Scientist: Which surface of the target, the co-chaperonin GroES from Bacteria candidate phyla, does this nanobody series cover?

Colleague: The modelled site takes in the N-terminal stretch and a neighbouring patch of strands and loops. All structures and binding effects here are predictions, and experiments could show otherwise.

Scientist: The target sequence is: MAMKGLKVKPLGDRVLVQELKDETEHGGIVLPEGADSDQDYLKAEVLAVGTDEKEIKVKKGDQVLLNSFSAKKLKLEDQEYLIVKSKDILALLEQ

The starting nanobody, numbered sequentially rather than by an antibody scheme, is: QVQLVESGGGLVQAGGSLTLSCVASGRTFSINGMGWFRQAPGKEREFVAAINLVLDSENYADSVKGRFTISRDDAKNTVYLQMNSLKPEETAVYYCAARRQGGTSPYPSLYDYWGQGTQVTVSS

The two are predicted to dock like this:
Amino acid sequence: MAMKGLKVKPLGDRVLVQELKDETEHGGIVLPEGADSDQDYLKAEVLAVGTDEKEIKVKKGDQVLLNSFSAKKLKLEDQEYLIVKSKDILALLEQ
Amino acid sequence: QVQLVESGGGLVQAGGSLTLSCVASGRTFSINGMGWFRQAPGKEREFVAAINLVLDSENYADSVKGRFTISRDDAKNTVYLQMNSLKPEETAVYYCAARRQGGTSPYPSLYDYWGQGTQVTVSS
């Protein structure tokens, strides 16, 4: 039985994200040449936002680009998440 | 593979209520997010609501906040959309969608599985 409903609420200017895997992204999104093969950047979906409304410029459901070195890994219930400060989110990706 | 079957569509008067159901079958243990989208004639498919089944959090289109509620029944592998105070412009085919990765994205391209849709008609 999977553990569902576990709530994670980031604090301050932190944002909880999860990496978007390559096999979901062959349509609609264009990244600079070389960016997809560079381990320094990753695309993620915003799952929750912290409490610092002044600093946070993203919302639940947004797709973002971030530097992988800026993120803290968090593993919960066999799922990997990333916590990142809002200032380290590089771009909001639009579809 | 996962199959999604919507039900509960029909004709309702403006201001009325309707509950949609989406039953998932197959490899449902791999589903971590579900959502509802709709498509009116001559329009693009638009986001209505989604639920992240891992974090138990919801996301709604601004146009439906406060009137629509997404919910789930894990024992029945079913997600519901309660629609209250329906408006004629909400006449559309409503689609259930599911994704392997948890999230509440409004973007259809992030959803791996889709139902065939159920017609909702709101008469004025």

Would R99N, in CDR3, help or hurt the interaction?

Colleague: Hurt, by prediction. A long, positive side chain becomes a short, neutral amide. Neither this design nor the starting one settles into a reliable pose, so contacts cannot explain the drop.

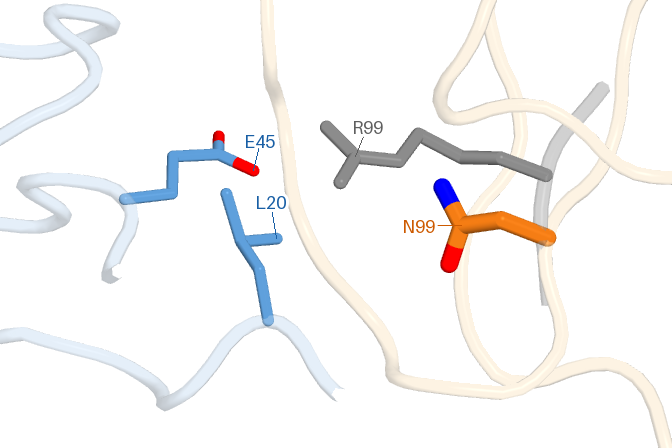
R99N beside target residues L20 and E45, with the old side chain gray, the new one orange and the target's residues blue. The close-ups each come from a single predicted structure, whose polar contacts are dashed; the discussion ignores those that don't recur across predictions.

Scientist: Would D56Y, in CDR2, be expected to raise or lower binding?

Colleague: Lower it, most likely. It trades a small acid for a bulky aromatic ring, but the binder's placement is uncertain with either, leaving the cause open.

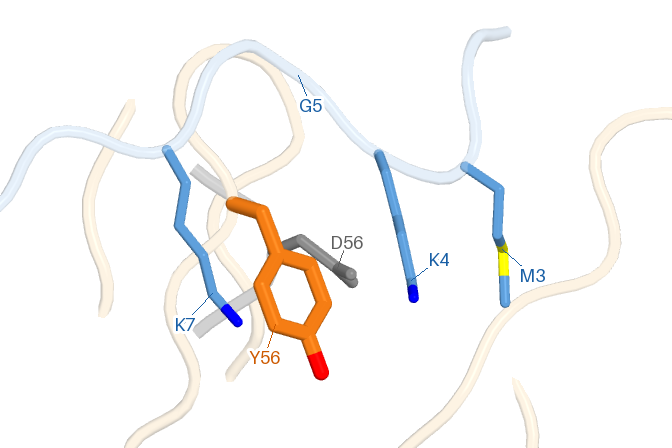
D56Y with target residues M3, K4, G5 and K7.

Scientist: Would ordering S105N give me a better binder than I have now?

Colleague: No, a worse one is predicted. This CDR3 substitution replaces a hydroxyl with a larger amide, and again there is no dependable pose to interpret. The starting sequence remains the current lead.

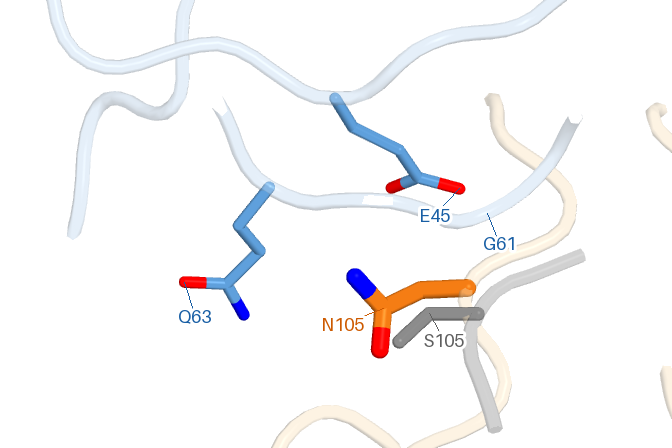
S105N with target residues E45, G61 and Q63.

Scientist: How would you describe the impact of G102T, also in CDR3?

Colleague: Strongly positive, most likely. With glycine the binder has no well-defined placement; with threonine it gains one, and T102 hydrogen-bonds to the target's Q18. Threonine offers a hydroxyl suited to that glutamine's amide, and its branched side chain restricts a backbone that glycine leaves flexible. Either could help settle the loop. This design becomes the current lead.

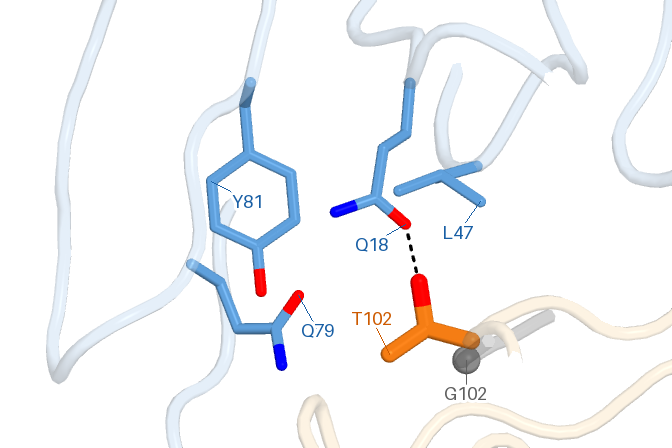
G102T with target residues Q18, L47, Q79 and Y81.

Scientist: On top of that, would Y107S help or hurt?

Colleague: Hurt badly, according to the prediction. In the current lead, this CDR3 tyrosine rests against the target's Q63 and Q95. With serine, the pose is no longer reliable. A broad ring can lie against glutamine side chains, and a hydroxyl alone probably cannot replace that surface.

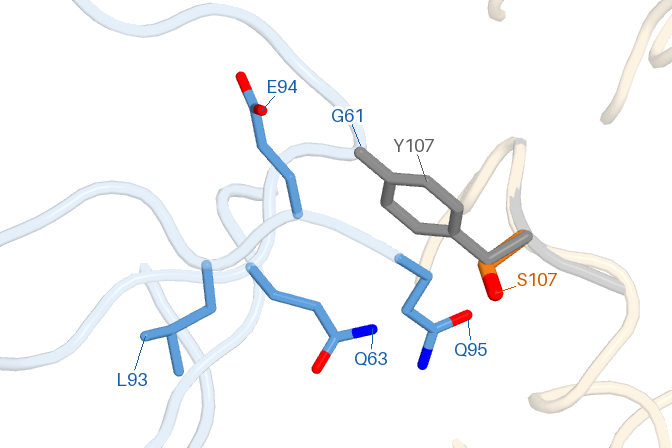
Y107S laid onto the earlier design's pose, with target residues including Q63, L93 and Q95.

Scientist: Relative to the current lead, should G103R raise or lower binding?

Colleague: Lower it sharply, most likely. G103, in CDR3, only grazes the target's E45 and L47. Arginine could in principle pair with that glutamate, yet the design loses its defined pose. There may be no room for a long side chain.

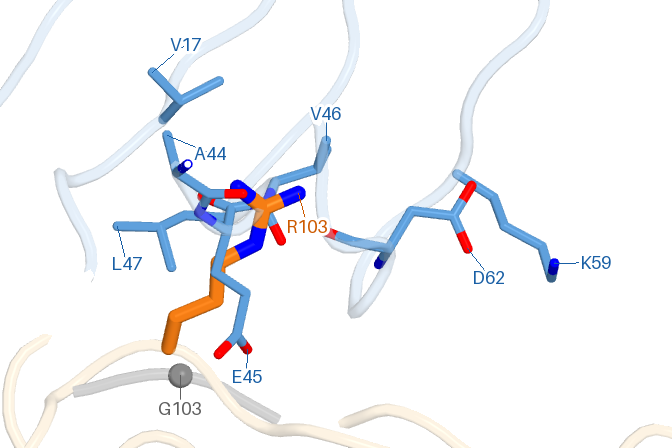
G103R laid onto the earlier design's pose, with target residues including E45, V46 and L47.

Scientist: Would ordering T104L, at the next position, get me a better binder?

Colleague: No, the prediction is a much worse one. T104 hydrogen-bonds through its backbone to the target's E45. Leucine has the same backbone atoms, but with it the binder's placement becomes uncertain. Threonine's compact, polar side chain may help hold the loop where that bond can form.

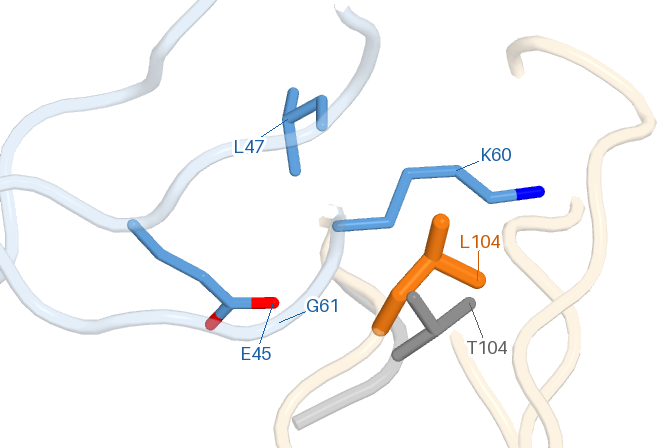
T104L with target residues E45, L47, K60 and G61.

Scientist: What impact would G103K have on binding?

Colleague: Very negative, most likely. Glycine's light contact with the target's E45 and L47 gives way to an unresolved pose. Lysine is slimmer than arginine but still long and positive, so either size or charge could be responsible.

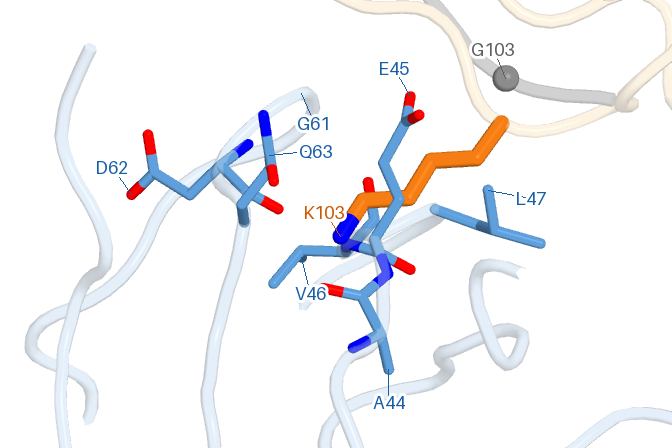
G103K laid onto the earlier design's pose, with target residues including E45, L47 and D62.

Scientist: Would the opposite charge, G103E, help or hurt?

Colleague: It is predicted to hurt a great deal. Glutamate also leaves the binder without a dependable pose. Since both charges fare poorly where glycine skims the target's E45 and L47, the sign of the charge is unlikely to be the main problem.

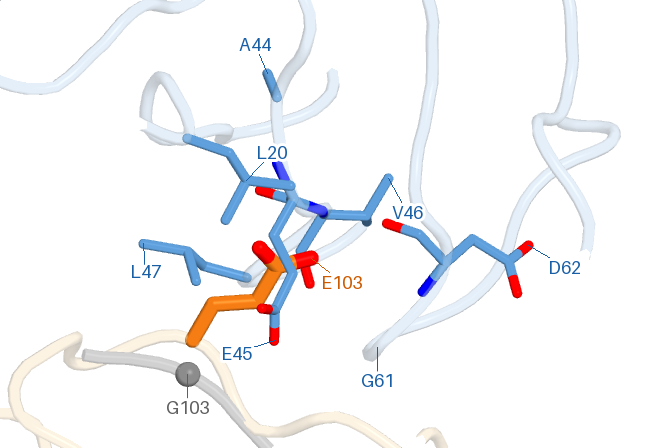
G103E laid onto the earlier design's pose, with target residues including E45, L47 and G61.

Scientist: And would G103H be expected to raise or lower binding?

Colleague: Lower it, most likely by a wide margin. Histidine is largely neutral, and the pose still becomes unreliable. All these replacements add bulk and remove glycine's backbone freedom, so I infer that the loop needs a close approach to the target's E45 and L47, a turn that favors glycine, or both.

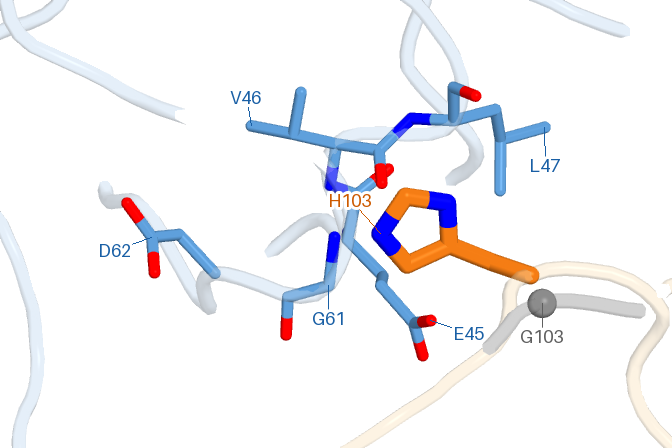
G103H laid onto the earlier design's pose, with target residues including E45, V46 and L47.

Scientist: If I order S57D, in CDR2, do I get a better binder?

Colleague: Yes, a better one is predicted. Serine hydrogen-bonds to the target's K60, and aspartate turns that into a salt bridge. Next door, the binder's D56 gains a salt bridge with the target's K4 while giving up its packing against K7. Matching these lysines with acids plausibly explains the gain. The current lead now carries G102T/S57D.

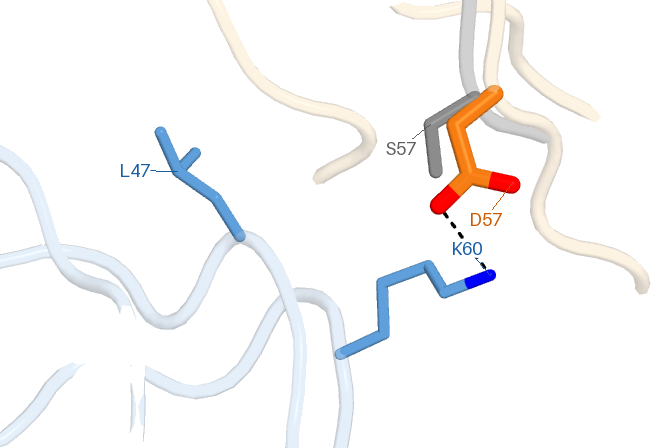
S57D with target residues L47 and K60.

Scientist: How would you describe the impact of T104E?

Colleague: Heavily negative, most likely. The backbone hydrogen bond to the target's E45 survives, and the glutamate adds packing against the target's K60, but it also brings a negative charge close to E45. Repulsion probably contributes. Neutral leucine fares poorly here too, though, so losing threonine's short, branched shape or its hydroxyl may matter in both designs.

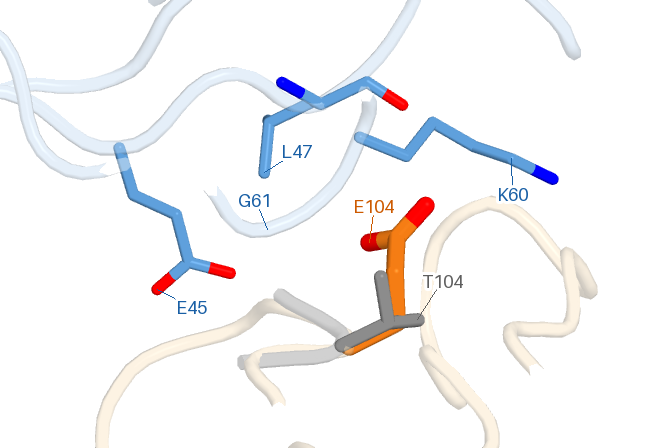
T104E with target residues E45, L47, K60 and G61.

Scientist: Would F29V, in CDR1, help or hurt?

Colleague: Hurt considerably, in the model. Phenylalanine only brushes the target's M1, and valine makes no lasting contact. The wider losses lie nearby: the binder's T28 and I31 lose their backbone-to-backbone hydrogen bonds with the target's M1 and A2, and the binder's M34 stops packing against M1. The ring probably supports the CDR1 shape that receives the target's N-terminus.

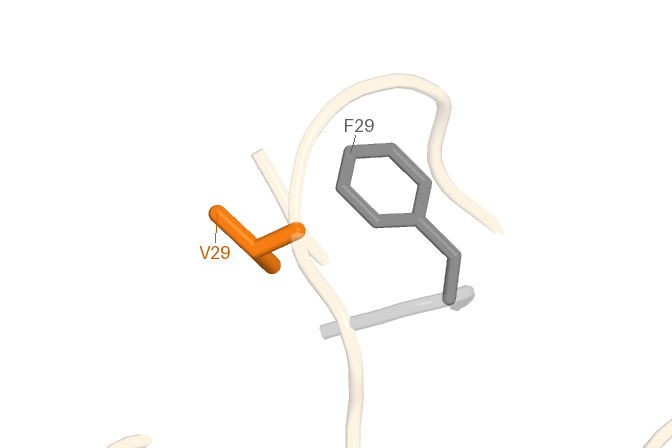
F29V with the old binder laid onto the new pose, and no target residue near enough to be drawn.

Scientist: Is L53V, in CDR2, expected to raise or lower binding?

Colleague: Lower it substantially, most likely. Leucine packs against the target's M1, whereas the shorter valine only grazes K4 and G5. The binder's I31 and R72 lose hydrogen bonds to the backbone of the target's A2, and its N77 loses one to the backbone of M1. A salt bridge appears between the binder's R100 and the target's E23, but apparently cannot compensate. Leucine's reach seems necessary to seat the methionine.

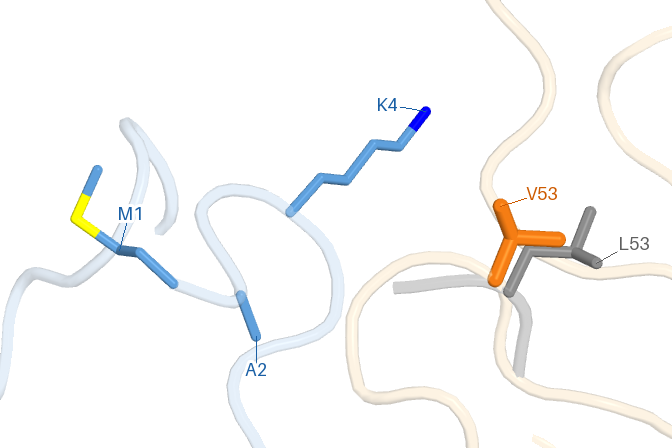
L53V with target residues M1, A2 and K4.

Scientist: Would ordering T102D improve on what I have?

Colleague: No, it is predicted to be a far worse binder. Aspartate keeps the hydrogen bond to the target's Q18 and adds both a hydrogen bond and packing with Y81. The binder's Q101 also gains both kinds of contact with Q18, while its V79 loses packing against the target's M1. These mostly added contacts do not readily explain the drop. Partly burying a charge may be costly, and aspartate, like glycine, lacks threonine's branching next to the backbone.

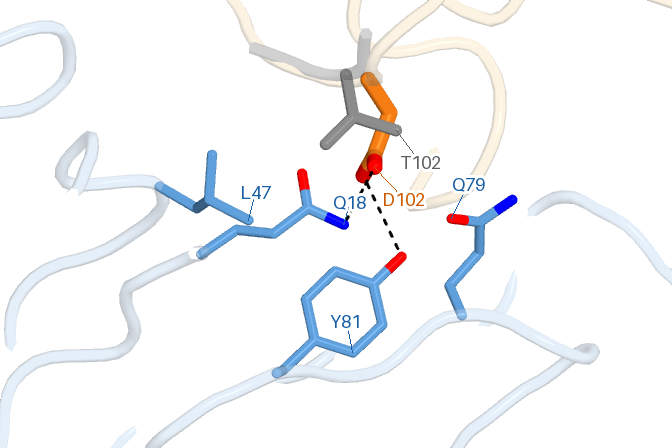
T102D with target residues Q18, L47, Q79 and Y81.

Scientist: What impact would L110I, in CDR3, have?

Colleague: Negligible, most likely. Leucine makes glancing contact with the target's E45 and Q63; isoleucine does the same and also brushes L20. Similar hydrophobic side chains seem interchangeable at this peripheral spot, and the current lead keeps its leucine.

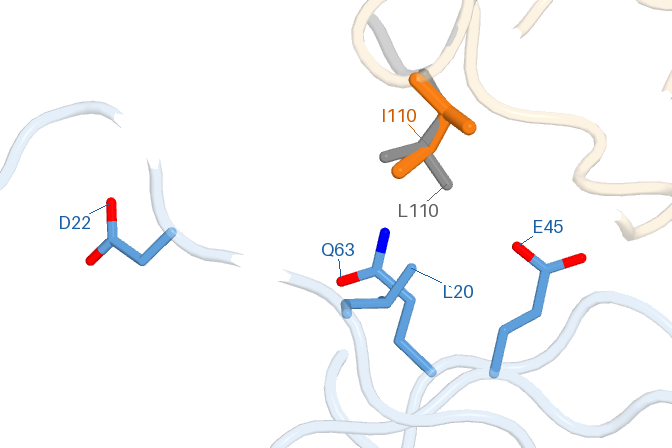
L110I with target residues L20, D22, E45 and Q63.

Scientist: So which design is best overall?

Colleague: The one with S57D/G102T, which has a confidently modelled interface and is predicted to bind far better than the start. Its sequence is: QVQLVESGGGLVQAGGSLTLSCVASGRTFSINGMGWFRQAPGKEREFVAAINLVLDDENYADSVKGRFTISRDDAKNTVYLQMNSLKPEETAVYYCAARRQTGTSPYPSLYDYWGQGTQVTVSS

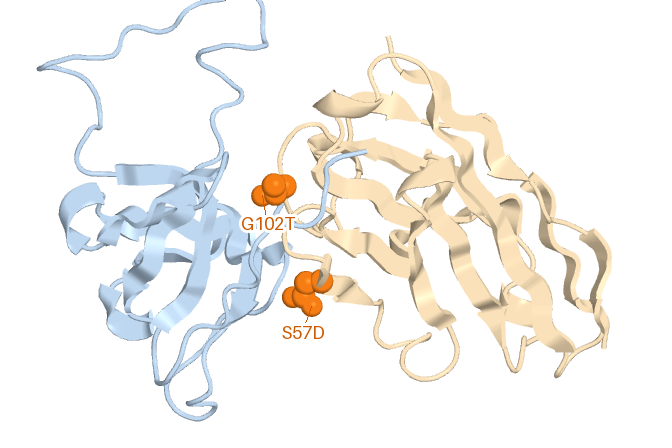
The whole final complex, with the target pale blue, the binder pale orange and the side chains that differ from the start as orange spheres.

Scientist: What does this target want from a binder?

Colleague: The predictions favor a hydrophobic seat for the target's M1, formed by the binder's M34, L53 and V79 and apparently supported by the F29 ring. The binder's T28, I31, R72 and N77 hydrogen-bond to the backbone of that N-terminus. In CDR2, they favor acids at D56 and D57, facing the target's K4 and K60.

In CDR3, they favor a small, neutral, hydroxyl-bearing T102 against the target's Q18, glycine at 103, and an aromatic Y107 against the target's Q95. The target's E45 takes a salt bridge from the binder's R99 and backbone hydrogen bonds from T104 and S105, where the original side chains are preferred. Position 110 accepts leucine or isoleucine.

They disfavor bulk at binder position 103, longer side chains at 104, acids at 102 or 104, and smaller side chains at 29, 53 or 107. Extra contacts alone do not ensure better predicted binding, and a residue that hardly meets the target may still hold its loop in shape.